# Shaping a nanobody against CspA

A protein surface that mixes exposed aromatic rings with charged loops poses two problems at once. A binder must cover the nonpolar patches while repaying any charged group for the water it displaces. The target here, cold shock-like protein CspA from Bordetella parapertussis, presents such a surface.

Target sequence: METGVVKWFNAEKGYGFITPEAGGKDLFAHFSEIQANGFKSLEENQRVSFVTAMGPKGPQATKIQIL

Starting nanobody (VHH): EVQLVESGGGVVQPGGSLRLSCAASGFTFSEKAMHWVRQAPGKGPEWVSSIYTYEGATLYADSVKGRFTISRDNSKNTLYLQMNSLRPEDTALYYCARTVRVPRGGGRTKVEIDYSSQGTLVTVSS

All structures and binding effects below are inferred by computation, not observed. Residues are numbered sequentially along each chain, without an antibody numbering scheme.

## Trial 1: T53E and V111Y

T53E in CDR2 and V111Y, in the stretch leading to the binder's final strand, are together predicted to be damaging. Neither this variant nor the starting design docks convincingly, so contacts cannot explain the result. The starting design stays.

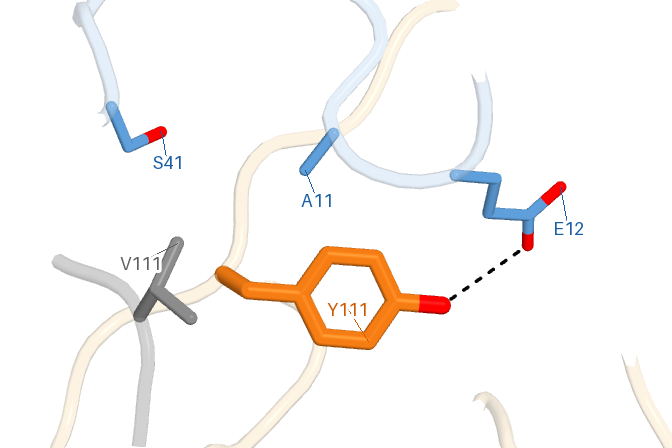
V111Y near target Ala11, Glu12 and Ser41, with the old side chain gray, the new one orange and target residues blue. Here and below, any dashes link polar atoms that lie close in one sampled model; the text counts only contacts that most of the models share.

## Trial 2: Y52M and V111F

Computed binding hardly moves with Y52M and V111F. One removes a ring from CDR2 and the other adds a ring at position 111, but the binder's placement remains uncertain. Neither is kept.

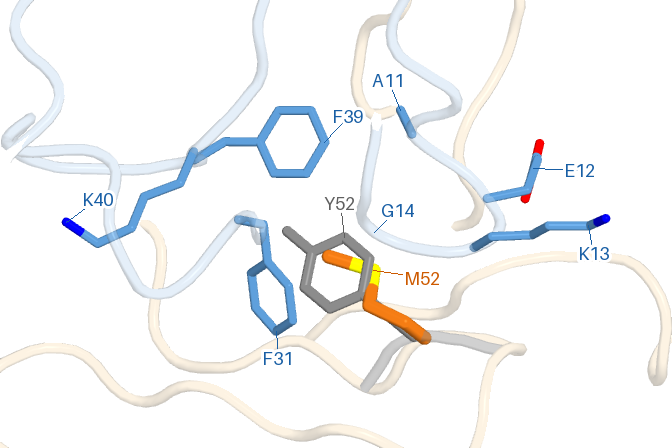
Y52M with target residues including Lys13, Gly14, Phe31 and Phe39.

## Trial 3: R101Y and K110P

R101Y with K110P comes out slightly ahead in the prediction and becomes the best design so far. The binder now has a credible placement: Tyr101 in CDR3 rests against target Ala11, and Pro110 grazes target Glu43. The ring may supply useful packing and the proline may restrict the backbone, but their effects cannot be separated.

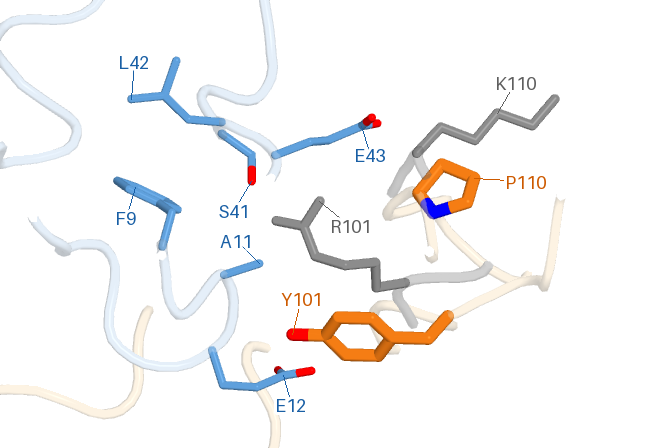
R101Y and K110P near target Phe9, Ala11, Glu12 and Glu43.

## Trial 4: A57G, V102I and I113L

The combination of A57G, V102I and I113L is predicted to be advantageous, and all three are carried forward. Binder Leu113 packs against target Phe39, which isoleucine only brushed, suggesting that the different branching fits the ring better. Gly57 in CDR2 gives up most of alanine's contact with target Phe31, and position 102 in CDR3 makes no lasting contact either way. Binder Ser50 and Tyr52 also leave target Phe39, so the gain may reflect a wider repacking.

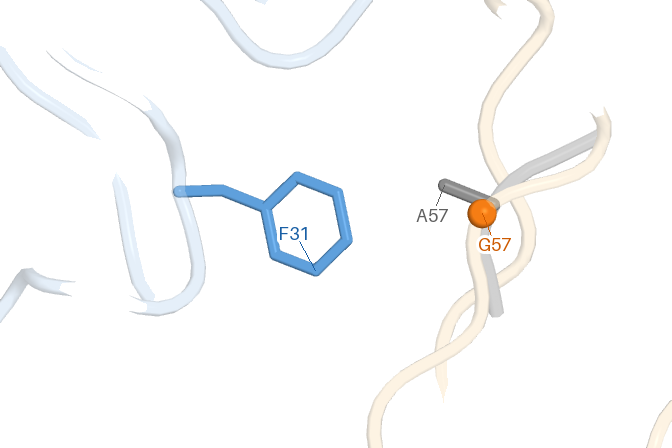
A57G beside target Phe31.

## Trial 5: E31D and Y54F

E31D and Y54F are predicted to be tolerated, without gain, and are not kept. In CDR1, Asp31 skims target Glu12 as glutamate did. In CDR2, Phe54 still lies against target Lys13 and Tyr15 but lacks the hydroxyl that hydrogen-bonded to target Lys57. Binder Glu55 loses its salt bridge and Tyr101 its packing, while binder Arg104 and Arg108 gain bridges to target Glu43 and Glu44, perhaps in compensation.

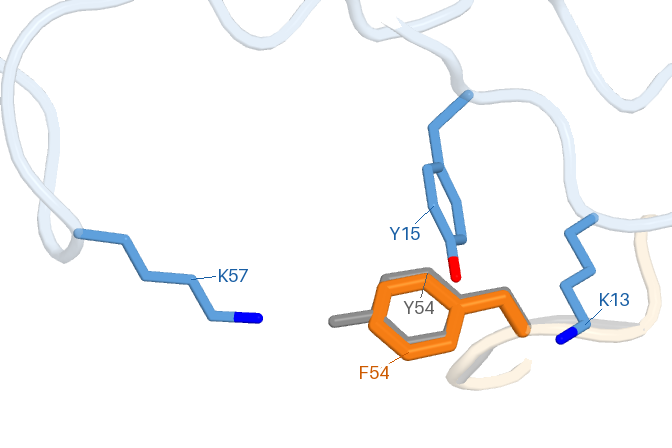
Y54F with target Lys13, Tyr15 and Lys57.

## Trial 6: E31Y, K32H and Y52Q

Computed binding goes down sharply with E31Y, K32H and Y52Q, and no reliable placement survives. In the best design so far, binder Lys32 forms a salt bridge with target Glu12, and Tyr52 covers target Lys13, Gly14 and Phe31. A mostly neutral histidine and a ringless glutamine are plausibly poor replacements, although added bulk at binder position 31 may also contribute.

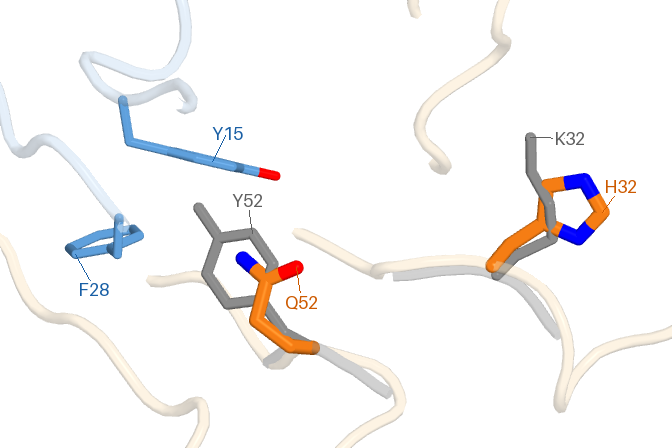
Y52Q and K32H near target Tyr15 and Phe28, with the old binder superimposed on the new pose.

## Trial 7: K32Y, P110K and V111P

K32Y, P110K and V111P come out level in the prediction and are not adopted. Tyr32 cannot keep the salt bridge to target Glu12, and Pro111 retains valine's contact with target Ala11 but loses Phe39. Meanwhile, binder Lys110 packs against target Glu43, whose salt bridge passes from binder Arg108 to Arg104. Lys32 thus appears replaceable in at least this setting.

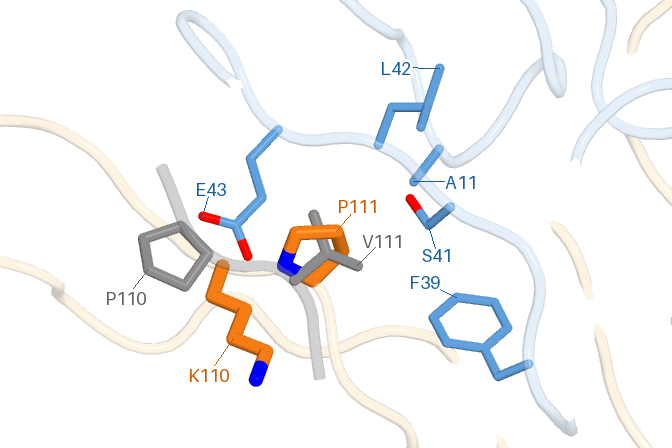
V111P and P110K near target Ala11, Phe39 and Glu43.

## Trial 8: Y54F, E55G and Y101R

With Y54F, E55G and Y101R, computed binding probably goes down. The two CDR2 substitutions remove both the hydrogen bond and the salt bridge to target Lys57. Binder Arg101 pairs with target Glu43, abandoning tyrosine's packing on target Ala11 and Glu12 and its hydrogen bond to the latter. The new ion pair may not repay these losses.

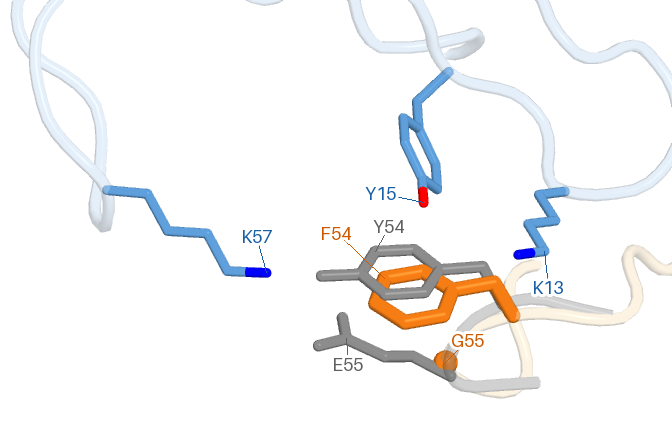
Y54F and E55G beside target Lys13, Tyr15 and Lys57.

## Trial 9: K32Y and T58S

The pair K32Y and T58S comes out behind in the prediction, with no dependable docking. Losing the lysine that pairs with target Glu12 is a plausible cause, since Thr58 in CDR2 only brushed target Phe31. Yet K32Y is tolerated in trial 7, so either its companions there compensate or T58S matters more than its light contact suggests.

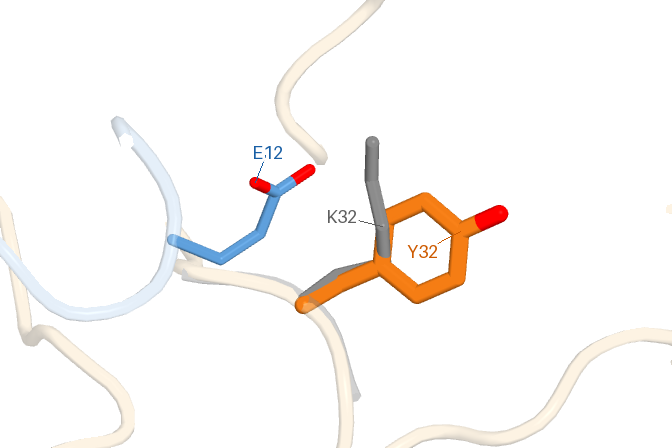
K32Y beside target Glu12.

## Trial 10: G57A, P110K and L113I

G57A, P110K and L113I, all returns to starting residues, are predicted to be damaging, though with some doubt. Binder Ala57 regains packing on target Phe31, Ile113 still meets target Phe39, and Lys110 grazes target Glu43, which again trades binder Arg108 for Arg104. These contacts offer no clear explanation.

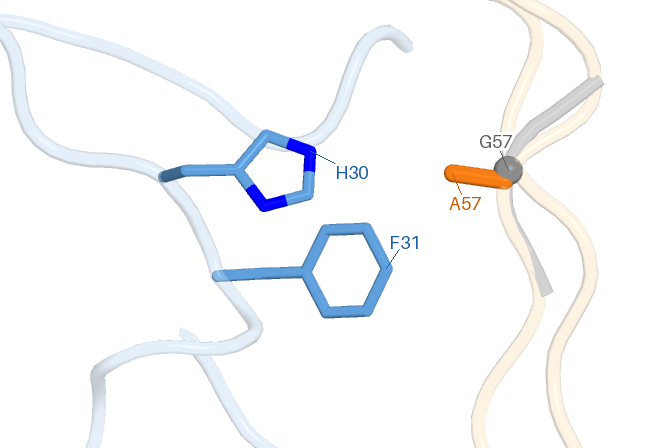
G57A near target His30 and Phe31.

## Trial 11: Y52F and L59M

The CDR2 substitutions Y52F and L59M are predicted to be tolerated, leaving the best design so far unchanged. Phe52 keeps tyrosine's packing and also reaches target Glu12, while Met59 lies against target Phe31 and Lys40 as leucine did. Position 52 seems to depend more on its ring than on its hydroxyl.

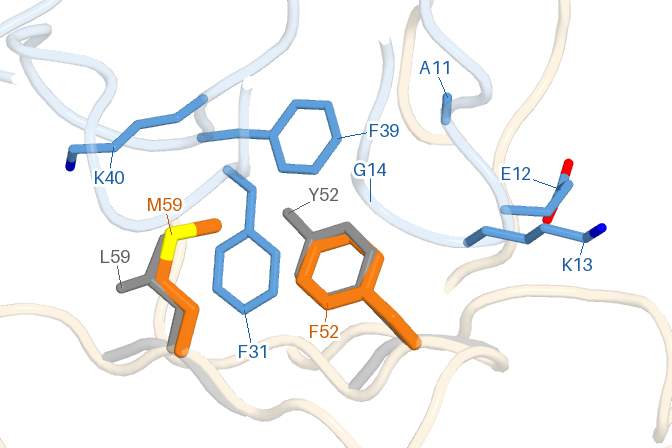
Y52F and L59M among target Glu12, Lys13, Gly14, Phe31 and Lys40.

## Trial 12: K32S, A33I and P110K

K32S, A33I and P110K fall far behind in the prediction, and the binder loses its defined placement. Ala33 in CDR1 had packed against target Glu12 and hydrogen-bonded to it through the backbone. A branched isoleucine may crowd that close approach, just as serine removes the neighboring positive charge.

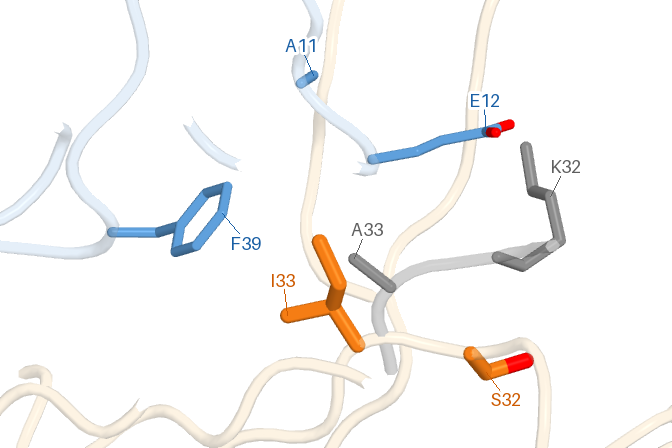
A33I and K32S near target Ala11, Glu12 and Phe39.

## Trial 13: Y52D and T53K

Y52D and T53K are predicted to be severely damaging, and the docking becomes uncertain. Binder Thr53 had packed against target Glu12 and held its backbone through both main-chain and side-chain hydrogen bonds. A long lysine is unlikely to reproduce that geometry, and Asp52 puts a charge where a ring had packed. Either could be responsible.

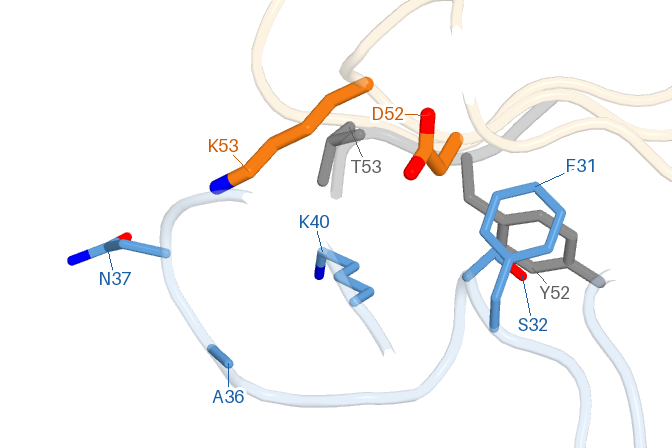
Y52D and T53K near target Phe31, Ser32 and Lys40, with the old binder superimposed on the new pose.

## Trial 14: L59F and V111T

Computed binding goes down with L59F and V111T. Binder Phe59 keeps leucine's partners, but Thr111 loses valine's packing on target Ala11 and Phe39, and binder Leu113 also leaves that ring. New contacts from binder Tyr52 and Tyr54 do not make up the difference. Swapping a methyl for a hydroxyl may suit this nonpolar patch poorly, though the larger Phe59 could also shift the fit.

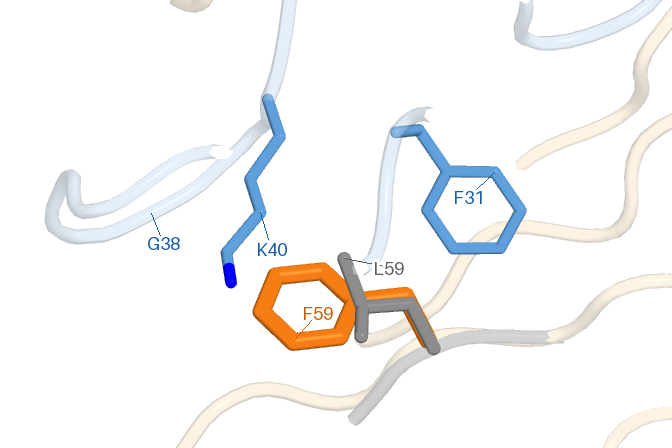
L59F with target Phe31, Gly38 and Lys40.

## Trial 15: K32R, T53H and V111Y

A large drop in computed binding follows K32R, T53H and V111Y, leaving no trustworthy placement. Arginine preserves the charge facing target Glu12, but all three substitutions enlarge residues already touching the target. Crowding is a reasonable inference, although its source is not isolated.

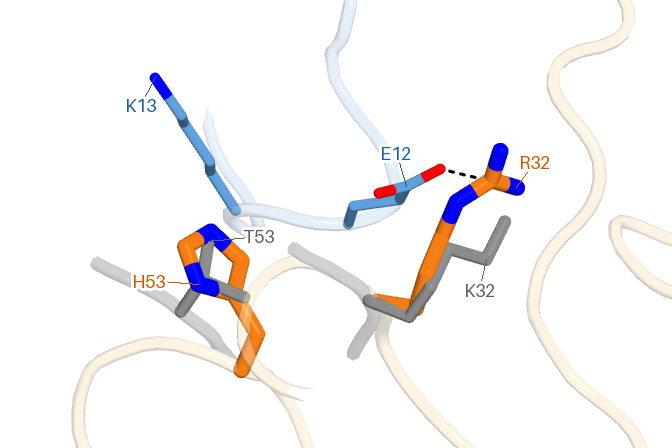
T53H and K32R beside target Glu12 and Lys13.

## Trial 16: P110G and D114G

P110G and D114G are predicted to be strongly advantageous, and both are kept. Their own contacts barely change: Gly110 grazes target Glu43, and position 114 has no steady partner. Nearby, binder Val111 and Arg104 gain packing on target Glu43, and Arg104 takes over the salt bridge from Arg108, while Tyr101 loses packing on target Glu12.

The glycines may let this stretch settle closer, and removing an aspartate may ease the approach to an acidic patch. The arginine exchange alone is an unlikely explanation, since it occurs without benefit in trials 7 and 10.

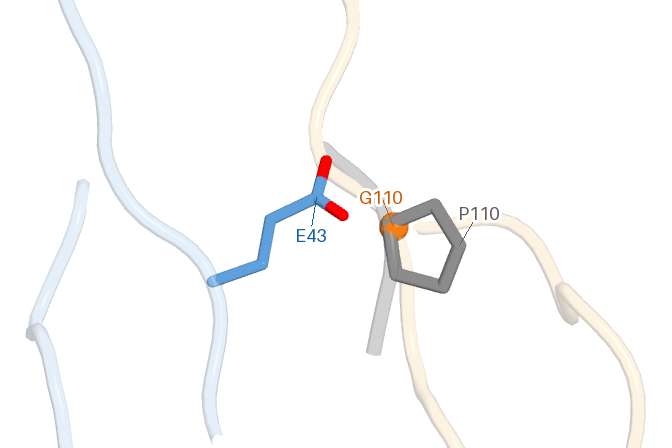
P110G beside target Glu43.

## The resulting design

The best design overall comes from trial 16 and differs from the start by A57G, R101Y, V102I, K110G, I113L and D114G. It comes out far ahead of the starting design in the prediction, with an interface modelled at moderate confidence.

Final sequence: EVQLVESGGGVVQPGGSLRLSCAASGFTFSEKAMHWVRQAPGKGPEWVSSIYTYEGGTLYADSVKGRFTISRDNSKNTLYLQMNSLRPEDTALYYCARTVYIPRGGGRTGVELGYSSQGTLVTVSS

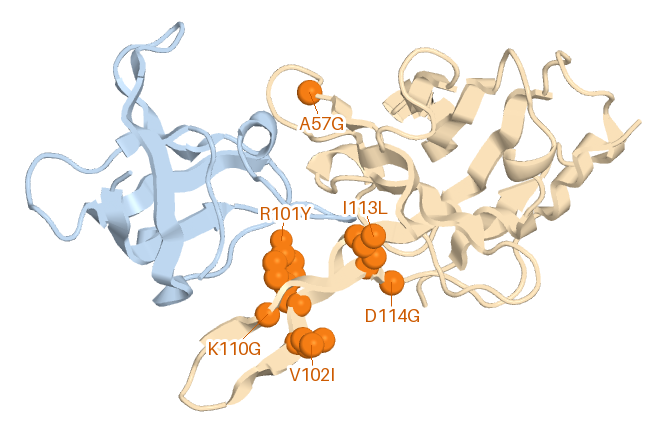
The final complex, with the target pale blue, the binder pale orange and side chains that differ from the start as orange spheres.

## What this target wants from a binder

The predictions favor a close polar fit around target Glu12: a salt bridge from binder Lys32, small residues at 33 and 53 that allow backbone hydrogen bonds, and a hydrogen bond from Tyr101. Binder Tyr54 and Glu55 meet the charge of target Lys57, while Arg104 and the backbone of Val111 engage target Glu43.

They also favor nonpolar cover for the target's rings. Target Phe31 takes an aromatic residue at binder position 52 and leucine or methionine at 59. Target Phe39 takes binder His35, Trp47 and the aliphatic Val111 and Leu113, with glycines at 110 and 114 favored as a pair.

The changes to avoid, judging from combined substitutions, are bulk at binder positions 33 and 53, polar replacements for the ring at 52, threonine or tyrosine at 111, and removal of both partners of target Lys57.